The target was a Massilia protein containing a putative MazG NTP pyrophosphohydrolase catalytic core domain. Its site was largely helical, with hydrophobic side chains bordered by polar and charged ones, and a 71-residue minibinder initially met it with two helices.

Target sequence: MSATNPHFMRIERAPYELGCLLRRLPRYLSDPALTDEQRDLASAAGDHANNYSTSLLAGLESLGRIIWSAALNDEEQVDRRDFADVGQMVATLATQLQYLDYLRGEVELHVHRDAKQGAAV

Starting binder: FTKEQMAKDLVNMVNTFRQSPAFVLGATDLTKEEVDQMFSRARRALRKLVRVIGKQYDMEPEFVQELIRRL

Predicted complex (target, then binder):
Amino acid sequence: MSATNPHFMRIERAPYELGCLLRRLPRYLSDPALTDEQRDLASAAGDHANNYSTSLLAGLESLGRIIWSAALNDEEQVDRRDFADVGQMVATLATQLQYLDYLRGEVELHVHRDAKQGAAV
Amino acid sequence: FTKEQMAKDLVNMVNTFRQSPAFVLGATDLTKEEVDQMFSRARRALRKLVRVIGKQYDMEPEFVQELIRRL
């Protein structure tokens, strides 16, 4: 990721670091008053969001394989409640992924693309 | 893809989800307590799924026990 961004640290703690960075940013990145430091903070938040998303998606793939295999197992130690509990977690993970995708898009549009468009105009 | 990669991915996902209770609350209608209870139930269910898969694929008991411990 961006090794030159001082705000992109402790990447193994991406969800925690993302939360910390978001508290230092405006609620909406479309704010035209973003300082250079706020743009760096937002860029780091986008990088943490990418790491967070990657971790969740890899886990979802593995979870899906386990659910699939367990559902085909005739020796049942798993009941409807267990599948319901995992399903609720999957729905929550999907909501998190939707927000992370939204955040990535906002950083791309208002931090990276706006810089490029400003230079081209 | 392999059982080792599957275990790594699952543990990493669980640890990643656990680290962001404030972020999760901001992205959901659930209270922190509701998220914690949902997560606890999901982990219990996931451990059961791992036990079933471990028996089904004849995985070493030590590997299965360590994975369950980390989830």

All structures and outcomes were computed, and none was measured experimentally. Each step mutated the incumbent, the best design up to that point.

## Step 1: position 46

The mutation p.Leu46Phe enlarged a second-helix residue that grazed target Leu63 and Val86. Relative to the incumbent, it weakened the predicted association and was discarded. Binder Phe46 packed against target Leu63 and Met89, but first-helix contacts with target Ser55, Ala58 and Ser62 disappeared, suggesting that the ring disturbed the neighbouring helix.

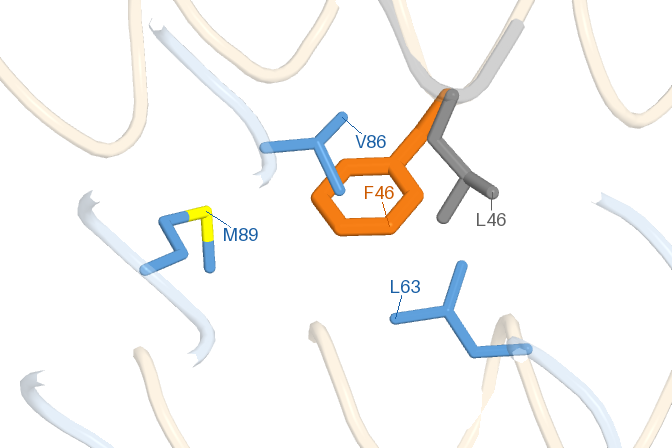
The mutation p.Leu46Phe, with the old side chain gray, the new one orange, and target Leu63, Val86 and Met89 blue. Throughout, dashed lines are the polar contacts of just the one model drawn; the text follows the consensus of the predictions, so the two can differ.

## Step 2: position 23

In the first helix, p.Phe23Asn replaced a ring lacking stable target contacts. This form was predicted to grip more tightly and became the incumbent. The binder repositioned, and its Asn23 hydrogen-bonded to the target backbone at Pro15 and Gly19, probably anchoring a previously idle position.

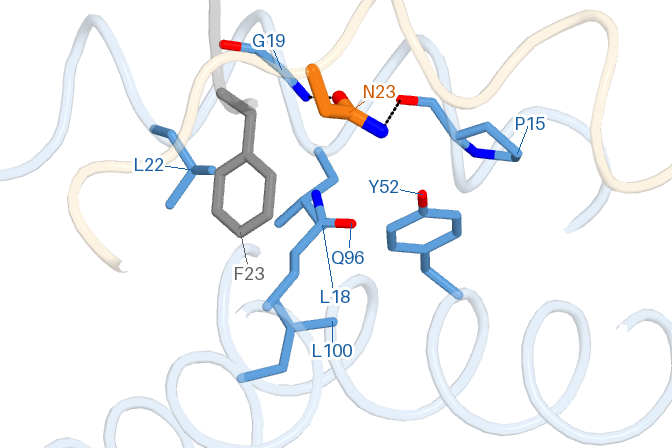
The mutation p.Phe23Asn near target Pro15, Gly19 and Tyr52.

## Step 3: positions 9 and 39

This step combined p.Asp9Phe and p.Phe39Pro. Binder Asp9 had hydrogen-bonded to target Ser62 and paired with Arg65, while binder Phe39 touched target Met89. Carrying both, the binder was severely impaired in predicted binding and was dropped. Its Phe9 still packed but could form neither polar bond, and Pro39 lost contact. The missing bonds or helix distortion by proline could have been responsible.

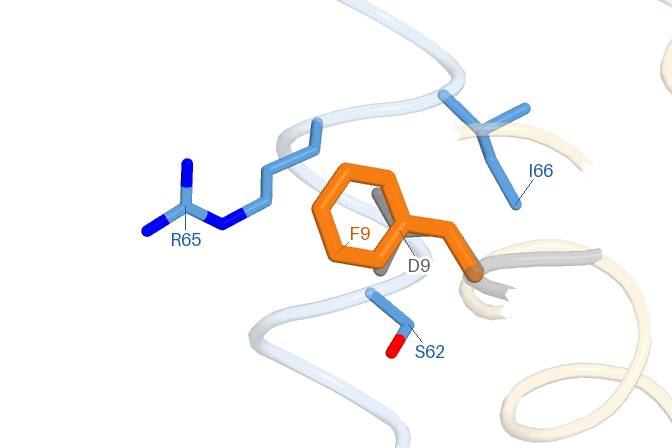
The mutation p.Asp9Phe beside target Ser62, Arg65 and Ile66.

## Step 4: positions 38 and 48

The mutations p.Met38Pro and p.Lys48Gln replaced a methionine lying against target Gln88, Met89 and Thr92 and a lysine salt-bridged to target Asp79 and Asp82. They scarcely altered the modelled association, and the incumbent stayed. The proline retained only target Gln88 and the glutamine made glancing contacts, so the lost interactions seemed dispensable.

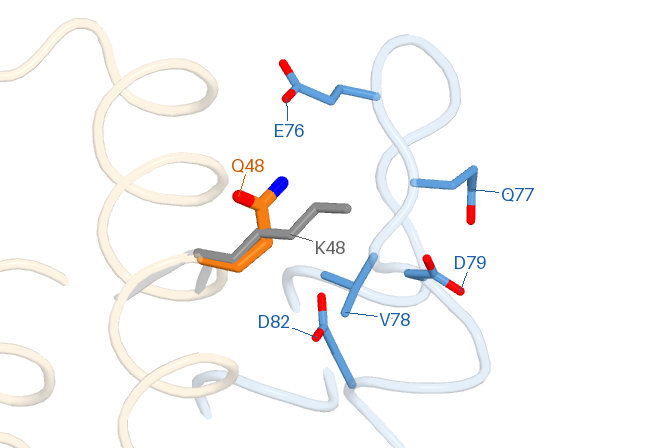
The mutation p.Lys48Gln near target Asp79 and Asp82.

## Step 5: positions 28, 46, 48 and 49

Here p.Thr28Gln, p.Leu46Val, p.Lys48Leu and p.Leu49Val changed residues that had respectively brushed target Thr92, touched Met89, paired with Asp79 and Asp82, and covered Ile66 and Val78. This form was predicted to grip far less tightly and was rejected. In a shifted pose, binder Gln28 reached target Thr95 and Gln96, but the salt bridges vanished and both valines packed less, possibly leaving the hydrophobic interface underfilled.

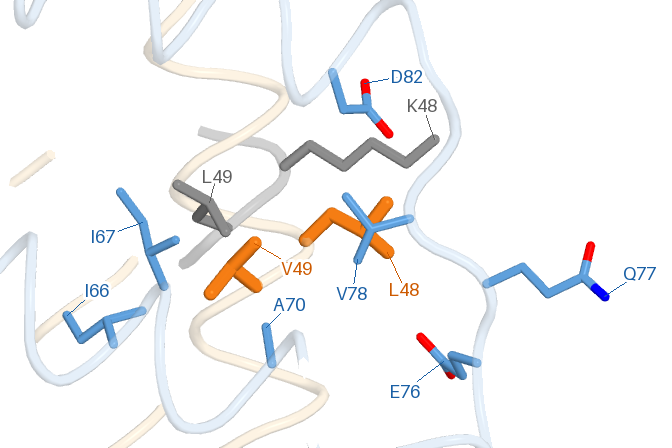
The mutations p.Leu49Val and p.Lys48Leu near target Ile66, Val78 and Asp82.

## Step 6: positions 19 and 52

The mutations p.Gln19Met and p.Val52Asn replaced a glutamine against target Pro15 and Tyr16 and a valine against target Glu76 and Val78. Carrying both, the binder improved in computed binding and became the incumbent. Its Asn52 hydrogen-bonded to target Asn73 and the Glu76 backbone, whereas binder Met19 made only light contact. The amide plausibly suited this polar target loop, although neither mutation was tested alone.

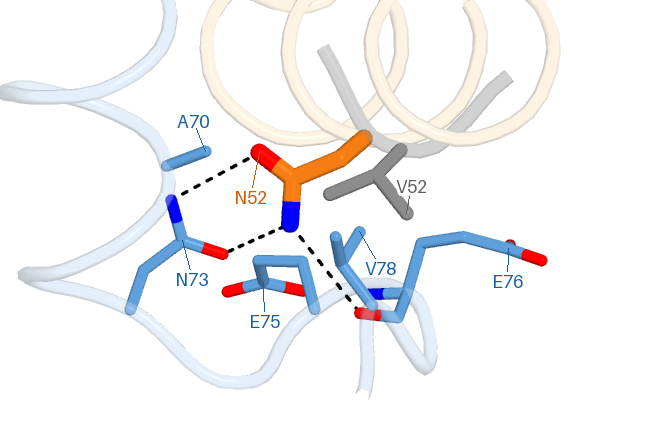
The mutation p.Val52Asn beside target Asn73, Glu76 and Val78.

## Step 7: positions 23 and 41

Next came p.Asn23Phe and p.Arg41Gly. Binder Asn23 now only skimmed the target, while Arg41 bonded to target Asp85 and Gln88. The pair left the predicted association essentially unaltered and was not kept. The pose changed, and binder Phe23 settled among target Pro15, Leu18, Gly19, Leu22, Tyr52 and Gln96. This packing may have offset the loss of the arginine's bonds.

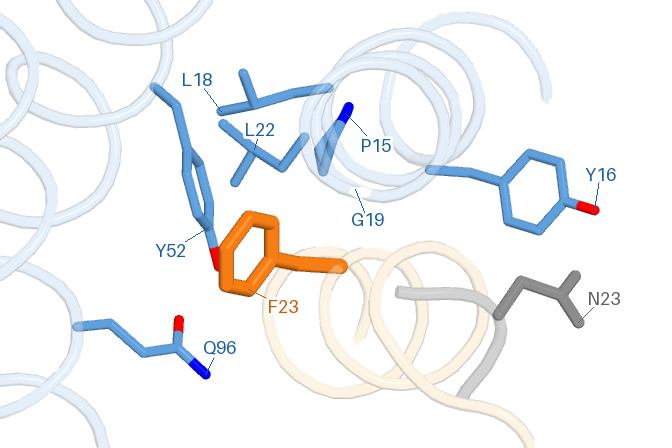
The mutation p.Asn23Phe near target Leu18, Leu22 and Tyr52, with the old binder overlaid on the new pose.

## Step 8: position 48

Alone, p.Lys48Gln replaced the lysine paired with target Asp82. This form was expected to grip about as tightly, and the incumbent remained. The glutamine still rested against target Asp82, suggesting that the salt bridge added little.

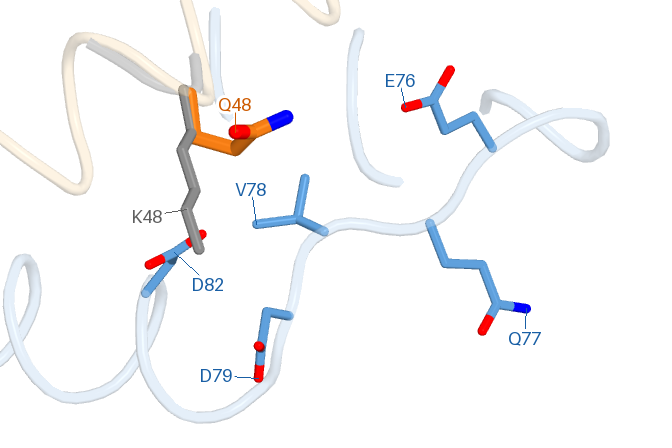
The mutation p.Lys48Gln beside target Val78 and Asp82.

## Step 9: positions 17, 28, 50 and 56

This step introduced p.Phe17Tyr, p.Thr28Ser, p.Val50Ile and p.Gln56Glu. Binder Phe17 had nestled among target Leu60, Leu63, Met89 and Leu93, and binder Gln56 had hydrogen-bonded to target Ser69 and Asn73. The other two made little or no contact. The mutant was roughly unchanged in predicted binding and was not adopted. Its Tyr17 largely disengaged and Glu56 approached the like-charged target Glu75, although new packing by binder Met19 may have compensated.

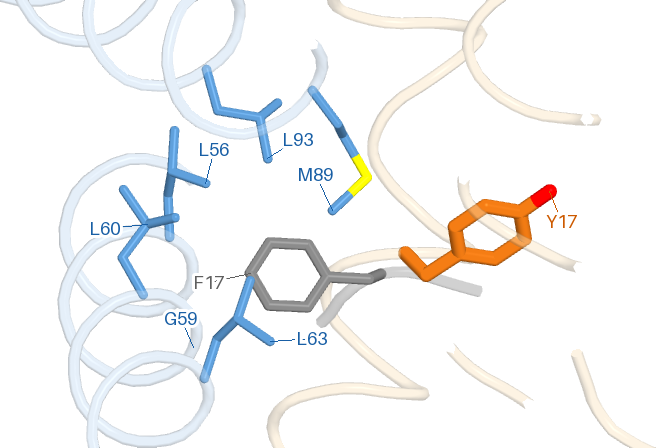
The mutation p.Phe17Tyr near target Leu63, Met89 and Leu93.

## Step 10: positions 45 and 46

The mutations p.Ala45Ser and p.Leu46Asp altered residues touching target Asp82 and Val86, respectively. They greatly weakened the computed association and were discarded. Binder Ser45 met target Asp85, Asp46 had no lasting contact, and binder Phe17 lost packing. A charge beside this hydrophobic surface was the likelier cause, though it was not isolated.

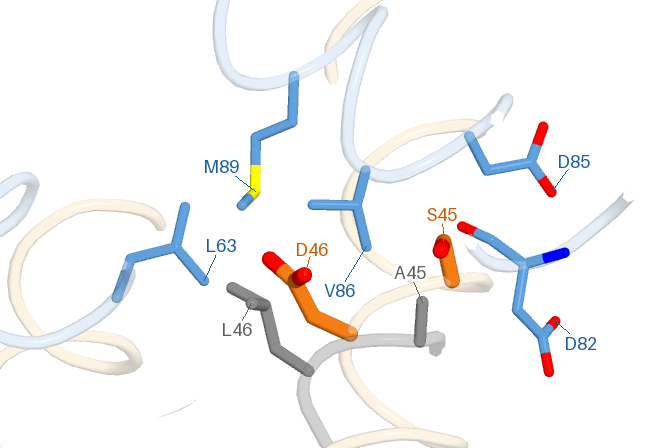
The mutations p.Ala45Ser and p.Leu46Asp near target Asp82, Asp85 and Val86.

## Step 11: positions 23, 41, 49 and 53

Here p.Asn23Gly, p.Arg41Met, p.Leu49Asn and p.Ile53Met replaced a loosely engaged asparagine, the arginine paired with target Asp85, and two residues covering target Ile66. This form was predicted to grip less tightly and was dropped. Both methionines kept some packing, but the salt bridge disappeared and binder Asn49 disengaged. Lost hydrophobic cover at position 49 plausibly contributed.

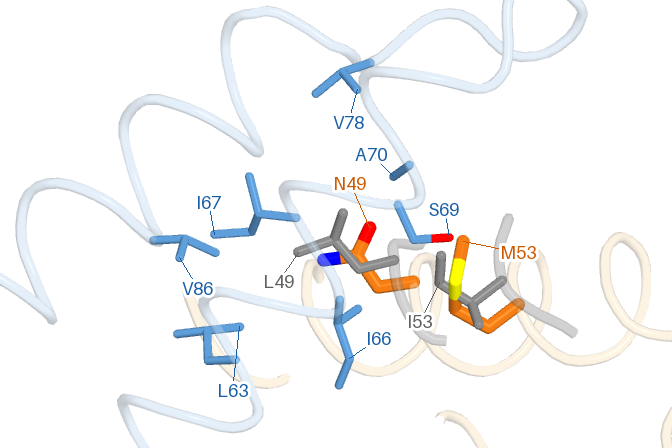
The mutations p.Ile53Met and p.Leu49Asn near target Ile66, Ala70 and Val78.

## Step 12: position 48

The mutation p.Lys48Arg lengthened the side chain paired with target Asp82. Carrying it, the binder was about unchanged in modelled binding, so the incumbent stood. Arginine formed the same salt bridge, consistent with a tolerant position.

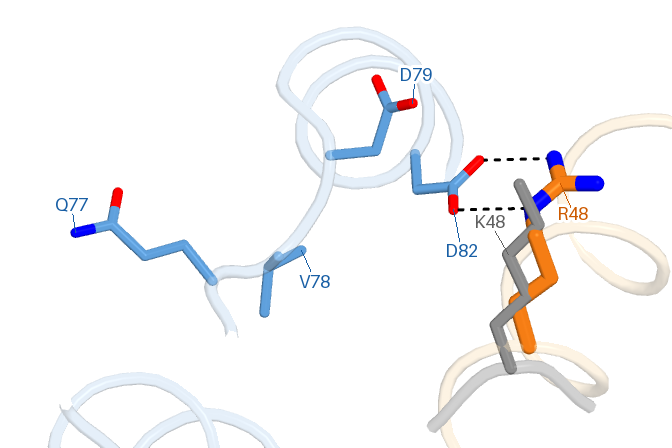
The mutation p.Lys48Arg beside target Asp79 and Asp82.

## Step 13: positions 10, 23, 48 and 52

This step combined p.Leu10Phe, p.Asn23Phe, p.Lys48Gln and p.Asn52Val. The old residues had respectively touched target Ile66, skimmed the Pro15 region, paired with Asp82, and hydrogen-bonded to Asn73 and Glu76. Together the mutations strengthened the predicted association, and all were carried forward.

Binder Phe10, Gln48 and Val52 packed against target Ile66, Asp82 and Val78, respectively. As the pose shifted, binder Phe23 occupied the same patch as in step 7, and the first helix gained contacts with target Ile11 and Glu12. This broader packing probably helped, but no single mutation could be credited.

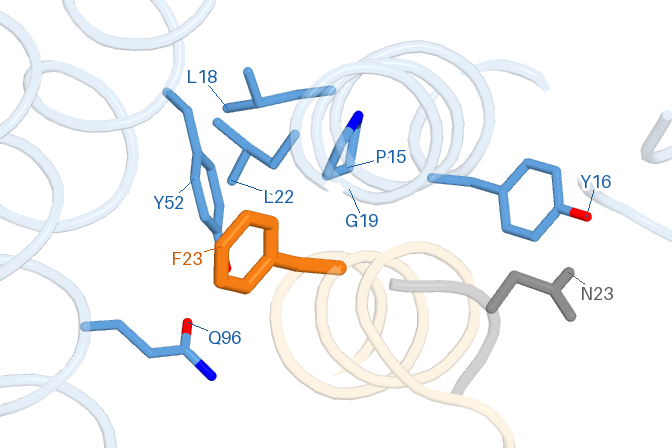
The mutation p.Asn23Phe near target Pro15, Leu18 and Tyr52, with the old binder overlaid on the new pose.

## Step 14: position 52

The mutation p.Val52Ala trimmed the side chain touching target Glu76 and Val78. This form was predicted to grip about as tightly and was not retained. Alanine lost that packing, but its backbone hydrogen-bonded to target Asn73, perhaps an even exchange.

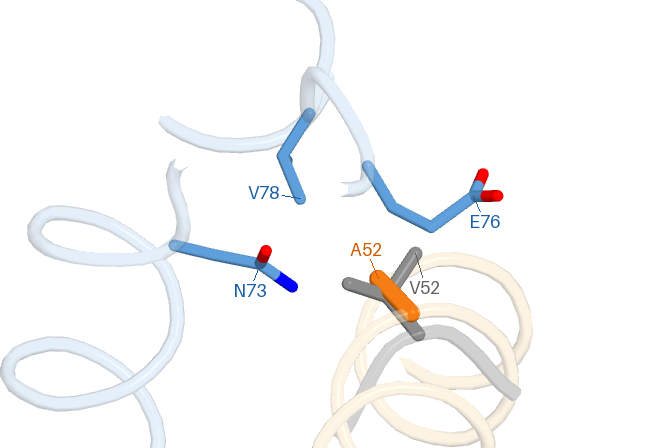
The mutation p.Val52Ala beside target Asn73, Glu76 and Val78.

## Step 15: position 19

The mutation p.Met19Asp replaced a methionine now lying against target Ile11, Pro15, Tyr52 and Ser55. Carrying it, the binder was impaired in predicted binding and was rejected. Aspartate touched target Pro15 and Tyr16, and binder Arg18 lost its salt bridge to target Glu12. A short, charged side chain probably suited this largely nonpolar patch poorly.

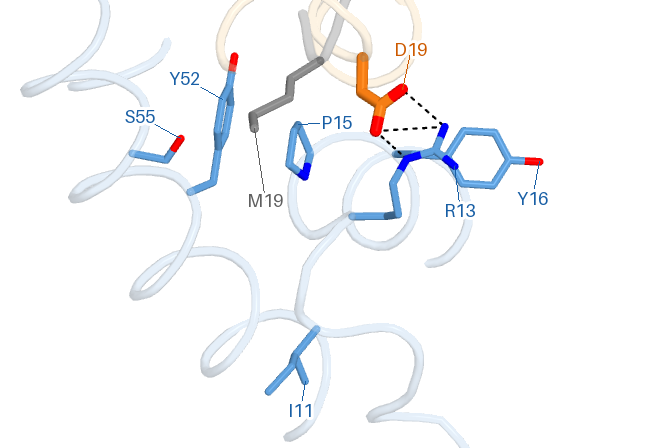
The mutation p.Met19Asp near target Ile11, Pro15 and Tyr52.

## Step 16: position 52

The mutation p.Val52Thr placed a hydroxyl on the side chain touching target Glu76 and Val78. It did not appreciably alter the computed association, and the incumbent remained. Threonine kept both contacts, presumably through its valine-like shape.

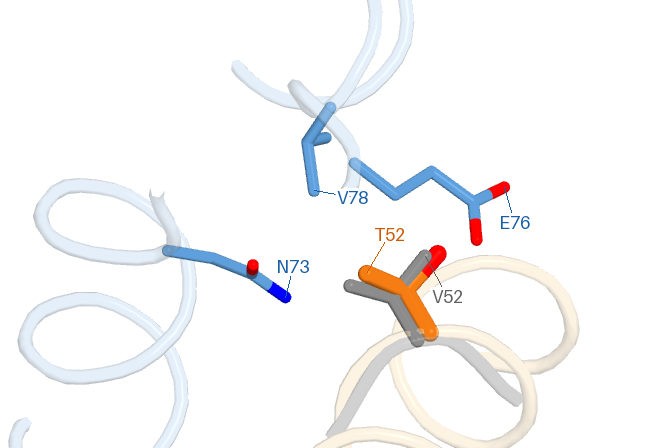
The mutation p.Val52Thr beside target Asn73, Glu76 and Val78.

## What the predictions favored

The best design came from step 13 and far exceeded the start in predicted binding. Because positions 23 and 52 had reverted, it differed only by p.Leu10Phe, p.Gln19Met and p.Lys48Gln.

Final binder: FTKEQMAKDFVNMVNTFRMSPAFVLGATDLTKEEVDQMFSRARRALRQLVRVIGKQYDMEPEFVQELIRRL

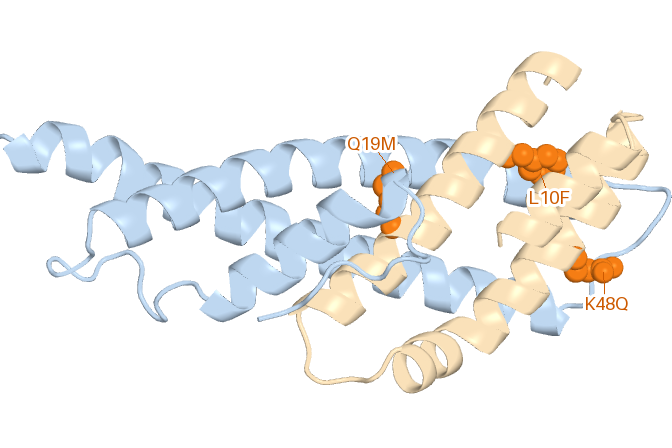
The final complex, with the target pale blue, the binder pale orange, and side chains differing from the start as orange spheres.

The predictions favored a hydrophobic binder face, with Met19 and Phe23 around target Pro15 and Tyr52, Phe10 and Leu49 on target Ile66, and leucine at position 46. Position 23 appeared to depend on pose, since asparagine was preferred when the ring made no contact. Binder Asp9 supplied polar bonds to target Ser62 and Arg65. Binder position 48 accepted lysine, arginine or glutamine, and position 52 accepted small polar or nonpolar residues.

The predictions disfavored aspartate at binder position 19 and phenylalanine at 46. On the less certain evidence of combined mutations, they also argued against smaller or polar replacements for Leu46 and Leu49, phenylalanine at 9, and proline at 39.